User: The target is an ATP-binding protein from Cyanobacteriota, possibly just one domain of it. Its site mixes greasy helix surfaces with charged side chains and a loop. What chemical problem does that pose for this 72-residue minibinder?

Target: MLQQDHLTVCSDLAVLTQVQTWFEQFCSRSVQRFSWPENQLYKLNLALAEGFTNAVRHAHQELPPETVIEIDLFLWEDRLEIQIWDQGKPFNPEVLEEPKLGTLRQGGYGWFLLRRLADRVVYERQGVKNCLLIVKYLLPQSPLPDQGPG

Starting binder: MISEEAYERFKKAFREYFPEEDENSRYKLLPDEDDILIQVLENGKNYFVIIESEEQIENPEETLDKIKELIR

The predicted pose of the binder on its target:
């Protein structure tokens, strides 16, 4: 494990910009150690946003907004992991649907969106909390450019 | 399915509809394979929208008007 961080926030979509900025800052620190493909980090940031939104809107639907959501980030040599911890009742995220907007539809299922954005997605109960695990395998870029000594 | 020209026209219109982010807003547009993934976060509302075909953005302003209504 090369890097880790933790954030505790209230269950409120108003803080989602703070959460996504925090993730970007975490990734910016890892760019100083490795060069990561920017598109893969953008995908994972969107997956973080979708996972956080699910925690607020579904897991914590009937809970007070001061109920915390905890987020852990772990950077390994070959992957980045996000864990989103909620205090809600157990639920199956595959049955969640977003409202339609005319002919515009979020891929029909929030779970399928997460799987498009990340390589591994697992949601399971651990003790009295639920954990959404989101993993993106990152193609490491060589610290030596292809124009090294001939 | 979505041509680079259609995407660039939509992206330009998207930036006009959602110009600058602040501490309470995010407007992200990501081409992914044959789709465009969109995040709009504003006024405590967060929505993801998927554009799956060029027909859905033939008139970018009509599509963006619908997306704007989600976060009003």
């Amino acid at each position: 494990m090369l890097q880790q961080d933790h954030l505790t926030v209230c269950s409120d979509l108003a803080v989602l910009t703070q959460v996504q900025t925090w993730f970007e800052q975490f990734c910016s620190r890892s760019v100083q150690r490795f060069s990561w493909p920017e598109n893969q980090l953008y995908k994972l940031n969107l997956a973080l946003a979708e996972g956080f939104t699910n925690a607020v809107r579904h897991a914590h639907q009937e809970l007070p907004p001061e109920t915390v959501i905890e987020i852990d980030l772990f950077l390994w040599e070959d992957r980045l992991e996000i864990q989103i911890w909620d205090q809600g009742k157990p639920f199956n995220p595959e049955v969640l649907e977003e409202p339609k907007l005319g002919t515009l539809r979020q891929g029909g299922y929030g779970w399928f969106l997460l799987r498009r954005l990340a390589d591994r997605v697992v949601y399971e109960r651990q003790g009295v909390k639920n954990c959404l695990l989101i993993v993106k395998y990152l193609l490491p870029q060589s610290p030596l450019p292809d124009q090294g000594p001939g | 399915m979505i041509s680079e020209e259609a995407y660039e026209r939509f992206k330009k219109a998207f930036r006009e509809y959602f110009p600058e982010e602040d501490e309470n807003s995010r407007y992200k547009l990501l081409p992914d394979e044959d789709d465009i993934l969109i995040q709009v976060l504003e006024n405590g509302k967060n929505y993801f929208v998927i554009i799956e075909s060029e027909e859905q953005i033939e008139n970018p302003e009509e599509t963006l008007d619908k997306i704007k209504e989600l976060i009003r």

Reply: The binder has to cover nonpolar surface while giving nearby polar groups either partners or access to water. All structures here, and all verdicts on whether binding rises, falls or holds, are computed rather than measured. Each trial mutates the reference, meaning the best binder so far, and is compared with it.

User: Binder Ser25, on the first strand, only grazes target Thr17. Tell me if S25Q compromises binding.

Reply: Yes, predicted binding is severely compromised. No reliable bound arrangement emerges. The longer glutamine may not fit, but serine's faint contact does not explain so large a loss.

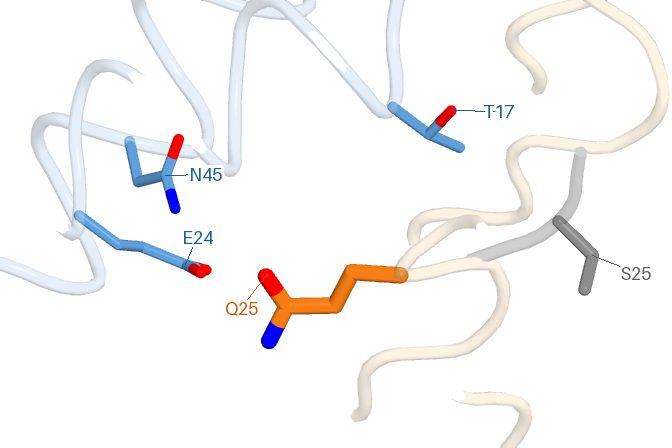
S25Q overlaid on the reference pose, with the old side chain gray, the new one orange, and target Thr17, Glu24 and Asn45 blue. Dashes in these pictures mark polar contacts in a single prediction; a bond that most other predictions lack is treated as absent in the text.

User: Binder Leu30 rests against target Lys43 and Leu46, while binder Glu52 brushes target Arg105. What is your best estimate for L30I with E52L?

Reply: Binding weakens, by this estimate. The binder shifts, with Ile30 meeting target Tyr42 and Leu52 skimming target Leu101 and Leu104. Binder Tyr47 gains packing, but Arg26 and Asp35 lose some. The shift may be the cost, though neither mutation can be singled out.

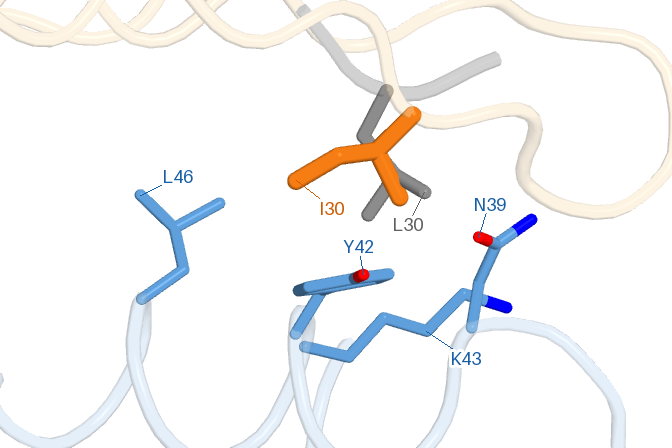
L30I beside target Tyr42, Lys43 and Leu46.

User: Binder Gln39 hydrogen-bonds to target Gln20 and touches Leu46. Binder Gln56 bonds to the backbone of target Thr103 and touches Leu104. Characterise the effect of Q39N with Q56R.

Reply: Very unfavourable: predicted binding suffers badly, and the binder's placement becomes uncertain. Asparagine may be too short to keep the hydrogen bond, and arginine may suit the target loop poorly.

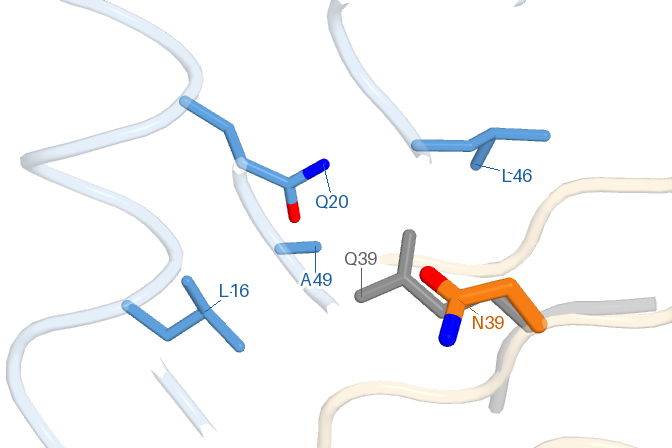
Q39N overlaid on the reference pose, near target Gln20 and Leu46.

User: Binder Leu37 lies against target Leu113 and Leu117, and binder Leu70 against target Leu101. Does binding survive L37E with L70Q intact?

Reply: No, it is predicted to weaken greatly, with no dependable complex. Both mutations put polar groups where leucines meet, and shedding their water there is probably costly.

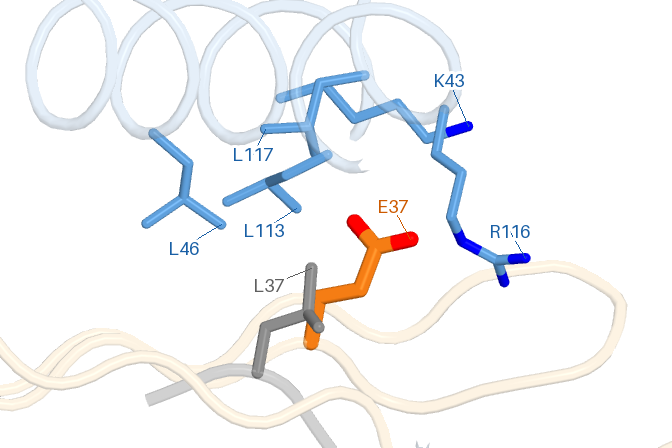
L37E among target Leu46, Leu113 and Leu117.

User: Binder Asp32, on the first strand, forms salt bridges with target Lys43 and Arg116. Tell me if D32Y compromises binding.

Reply: Yes, heavily, according to the prediction, which cannot place the binder with confidence. Tyrosine is bulky and neutral, so the likely cause is losing a compact acid between positive charges.

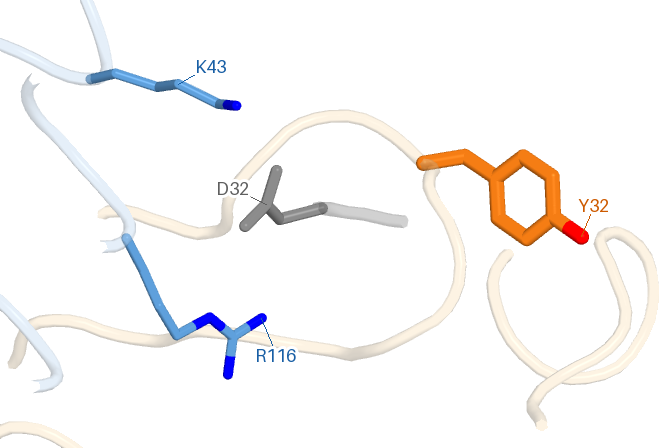
D32Y overlaid on the reference pose, with target Lys43 and Arg116.

User: Binder Glu52 sits in a loop, just reaching target Arg105. Would you estimate that E52I alone strengthens, weakens or preserves binding?

Reply: Weakens, by this estimate. Ile52 grazes target Leu104 and the binder moves. Despite new packing elsewhere, binder Arg26 loses its hold on target Thr17, Gln20 and Glu24. Glutamate may help orient the binder through attraction to target Arg105.

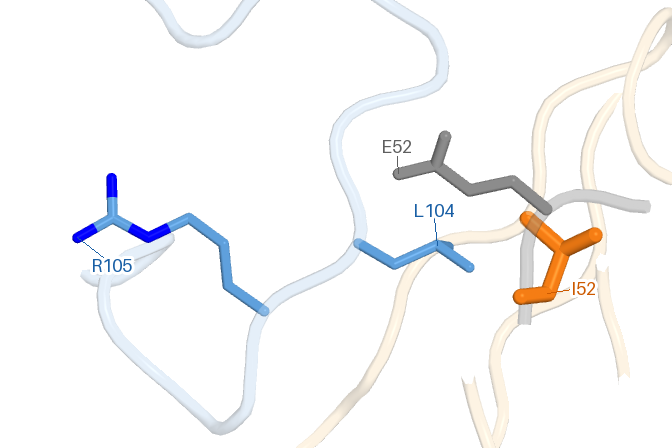
E52I near target Leu104 and Arg105.

User: Binder loop residues Glu23 and Glu52 lightly touch target Thr17 and Arg105, respectively. Characterise the effect of E23D with E52D.

Reply: Unfavourable: modelled binding suffers. Asp23 skims target Ala14 and Thr17, and Asp52 skims target Thr103. Binder Gln56 loses its hydrogen bond, while binder Leu37 and Lys66 lose packing. Charge is conserved, so reach probably matters at one or both positions.

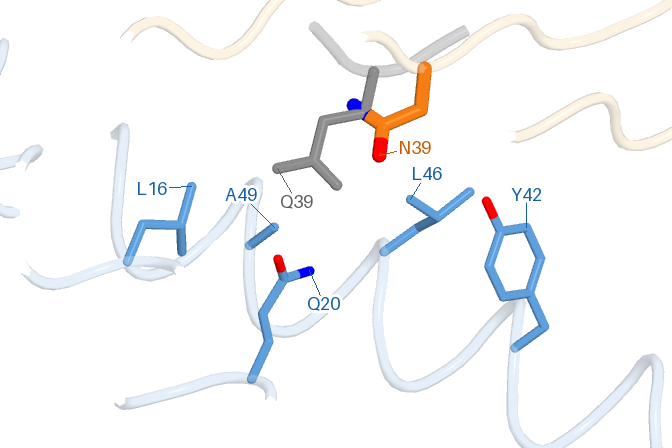
Q39N with target Gln20, Tyr42 and Leu46.

User: That concerns side-chain length in the loops. Binder Gln39, on the second strand, contacts target Gln20 and Leu46, whereas binder Ala13, in the first helix, has no lasting target contact. Does binding survive A13V with Q39N intact?

Reply: No, predicted binding falls sharply, without a trustworthy pose. The recurrence of Q39N casts suspicion on the shorter amide, although valine could disturb the binder's own fold.

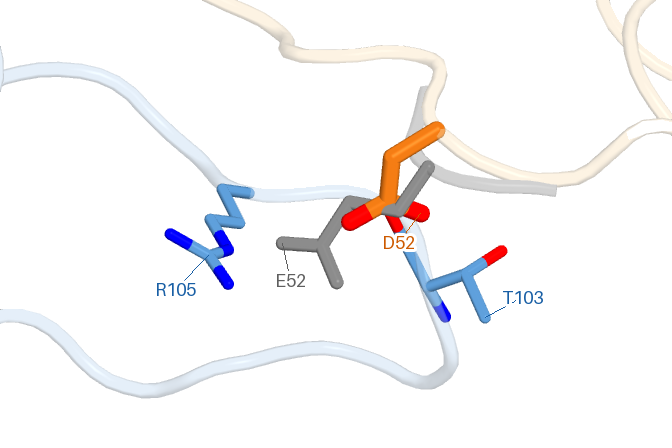
E52D near target Thr103 and Arg105.

User: Binder Lys28 touches target Leu46. Binder Phe48, on the third strand, sits against target Leu46, Ala49, Glu50 and Leu113. Tell me if K28V with F48M compromises binding.

Reply: It doesn't; predicted binding strengthens greatly, and this becomes the reference. Val28 and Met48 keep the same partners. Binder Leu37 trades target Leu113 for Leu46, binder Tyr47 reaches target Gln106, and binder Asp32 adds a backbone hydrogen bond to target Arg116. Valine suits a strand and a nonpolar neighbour, and flexible methionine may settle more easily than a ring, but their contributions cannot be separated.

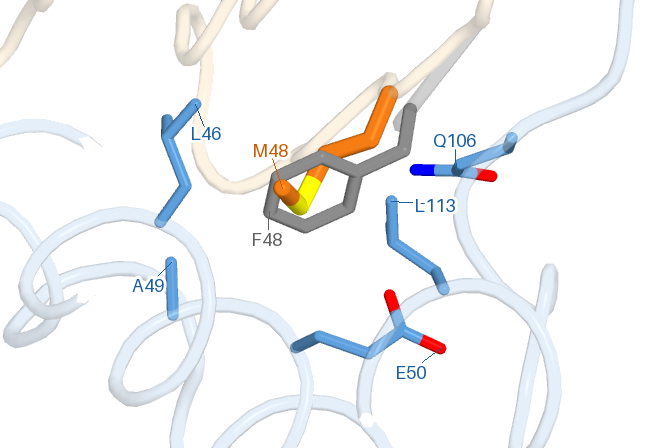
F48M among target Leu46, Ala49, Glu50 and Leu113.

User: Binder Tyr47 now leans on target Gln106, with binder Met48 against the patch around target Leu46 and Leu113. Characterise the effect of Y47I with M48W.

Reply: Strongly unfavourable in the prediction. Ile47 contacts target Arg105 and Gln106, and Trp48 makes hydrogen bonds with target Glu50, Arg105 and Tyr109. However, binder Asp32, Leu37 and Asn46 all lose contacts. The large indole may gain local interactions at the expense of the wider fit, though removing tyrosine could also matter.

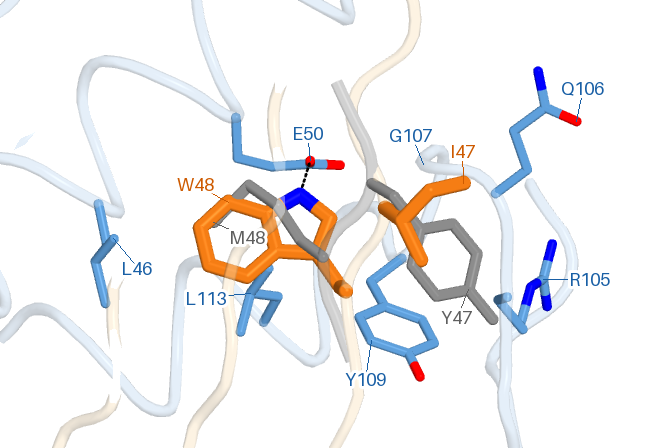
M48W and Y47I with target Glu50, Arg105, Gln106 and Tyr109.

User: Does binding survive Y47H intact, given that binder Tyr47 rests on target Gln106?

Reply: Yes, and it is predicted to improve, so Y47H joins the reference. His47 only brushes target Arg57 and Gln106. Binder Met48 gains packing and a backbone-to-backbone hydrogen bond with target Gly107, and binder Ile51 meets target Leu104, although binder Ile50 leaves target Leu113. The smaller ring plausibly lets the strand lie closer to the target loop.

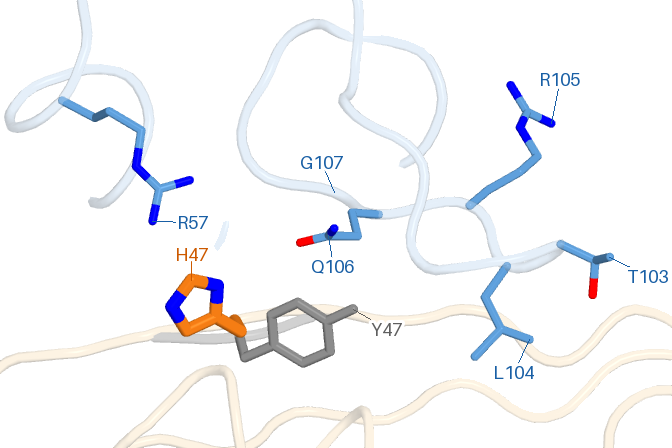
Y47H beside target Arg57, Gln106 and Gly107.

User: Binder Ile51 and Leu70 cover target Leu104 and Leu101, respectively. What is your best estimate for I51W with L70G?

Reply: Much weaker binding, by this estimate. Trp51 meets target Gly102 instead, Gly70 makes no lasting contact, and binder Met48 loses target Gly107. The grip on the loop's leucines probably fails, and glycine may also loosen the binder's third helix.

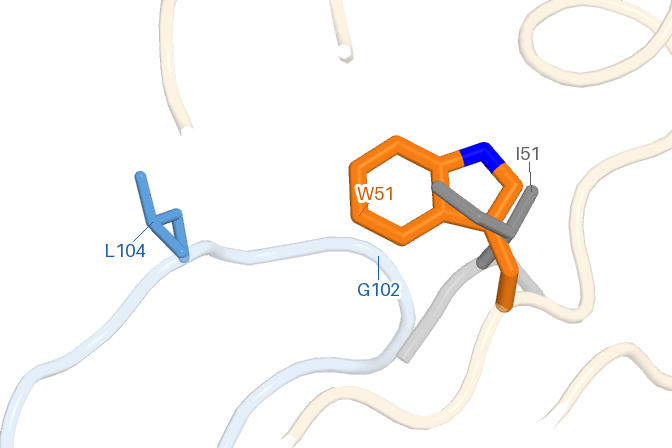
I51W with target Gly102 and Leu104.

User: Binder Leu37, on the second strand, now touches target Leu46. Characterise the effect of L37I.

Reply: Neutral: predicted binding is essentially unaltered, and the reference keeps leucine. Ile37 reaches target Leu113 and Leu117 as well as Leu46. Either aliphatic shape seems adequate, and extra contacts need not bring a gain.

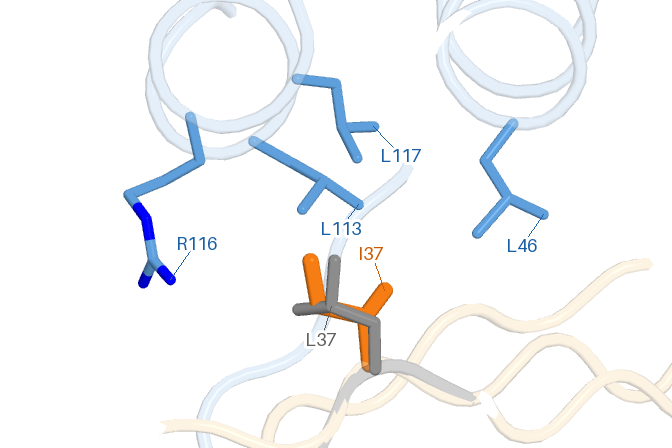
L37I among target Leu46, Leu113 and Leu117.

User: Binder Gln56 holds target Thr103 and Leu104, and binder Leu70 meets target Leu101. Does binding survive Q56S with L70F intact?

Reply: No, it is expected to weaken. Ser56 hardly reaches target Thr103, Phe70 lies on target Gln106 instead, and binder Met48, Ile51 and Lys66 lose packing against the loop. Serine may be too short, phenylalanine too bulky, or both.

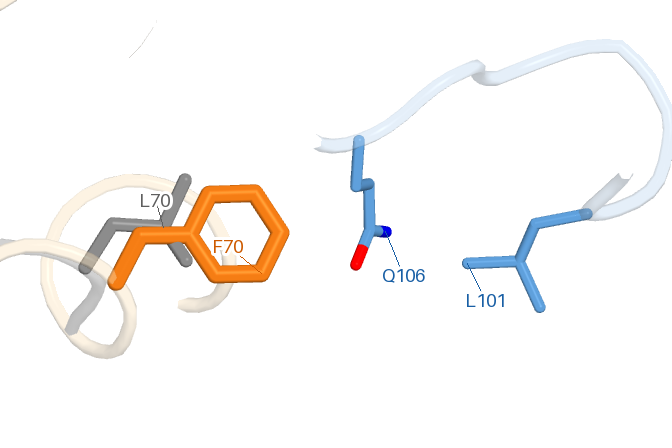
L70F with target Leu101 and Gln106.

User: Binder Arg26, on the first strand, lies along target Gln20 and forms a salt bridge with Glu24. Tell me if R26Y compromises binding.

Reply: Yes, computed binding drops steeply, leaving no convincing placement. Tyrosine cannot replace the charge pair, which probably anchors this edge.

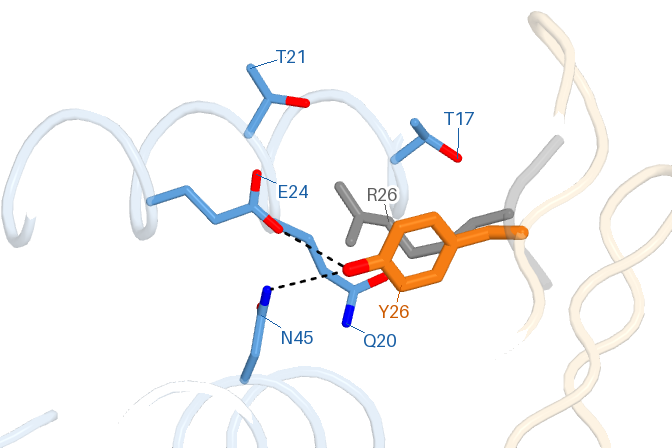
R26Y overlaid on the reference pose, near target Gln20 and Glu24.

User: Binder Pro19, in a loop, has no stable target contact, while binder Gln39 still engages target Gln20 and Leu46. Could you estimate the effect of P19G with Q39N?

Reply: Binding weakens greatly, by this estimate, and the pose is unresolved. Every trial containing Q39N fares badly, suggesting that glutamine's reach matters. It is never changed alone, however, and glycine could make the binder's loop too mobile.

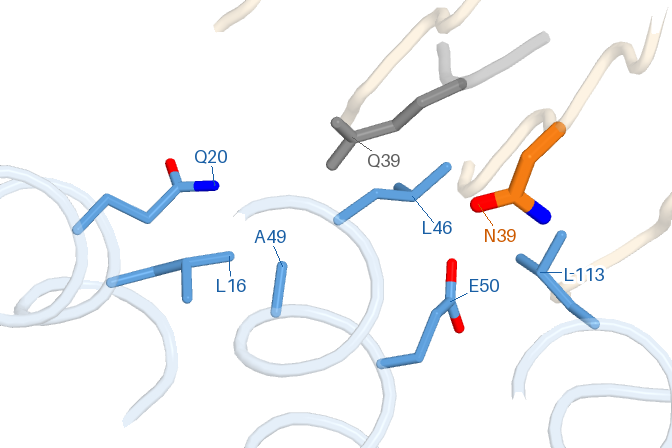
Q39N near target Leu16, Gln20 and Leu46.

User: Alongside Gln39's bond to target Gln20, binder Met48 contacts target Leu46, Gly107 and Leu113. Characterise the effect of Q39R with M48F.

Reply: Very unfavourable: predicted binding suffers greatly, with no credible complex. Arginine may crowd a charge against target Leu46. Phenylalanine is accommodated in the starting binder, which makes arginine the likelier cause without proving it.

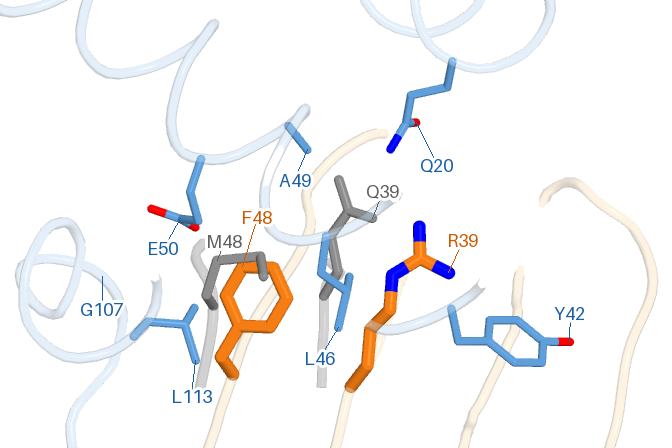
M48F and Q39R with target Gln20, Leu46, Gly107 and Leu113.

User: Which design is best overall?

Reply: The one carrying K28V, Y47H and F48M. It is predicted to bind far better than the start, with a confidently modelled interface.

Final binder: MISEEAYERFKKAFREYFPEEDENSRYVLLPDEDDILIQVLENGKNHMVIIESEEQIENPEETLDKIKELIR

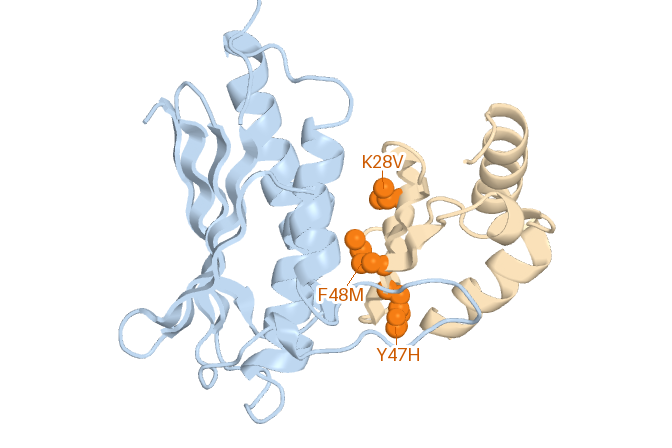
The final complex, with the target pale blue, the binder pale orange and the mutated side chains as orange spheres.

User: What does this target want from a binder?

Reply: The predictions favour moderately sized nonpolar side chains around target Leu46: binder Val28, Leu30, Met48, and leucine or isoleucine at position 37. Charges flank them, with binder Arg26 facing target Glu24, binder Asp32 facing target Lys43 and Arg116, and binder Asp35 also facing that arginine. Binder Gln39 supplies an amide long enough to reach target Gln20.

Along the target loop, they favour histidine at binder position 47, backbone pairing through binder Met48 and Ile50, and aliphatic cover from binder Ile51 and Leu70. Binder Gln56 bonds to target Thr103, and binder Glu52 ends up in a salt bridge with target Arg105.

They disfavour breaking the charge pairs, replacing Glu52 and putting glutamine at binder position 25. On the less certain evidence of paired mutations, also avoid shortening the binder's hydrogen-bonding glutamines, making its contact leucines polar, or placing tryptophan at positions 48 or 51.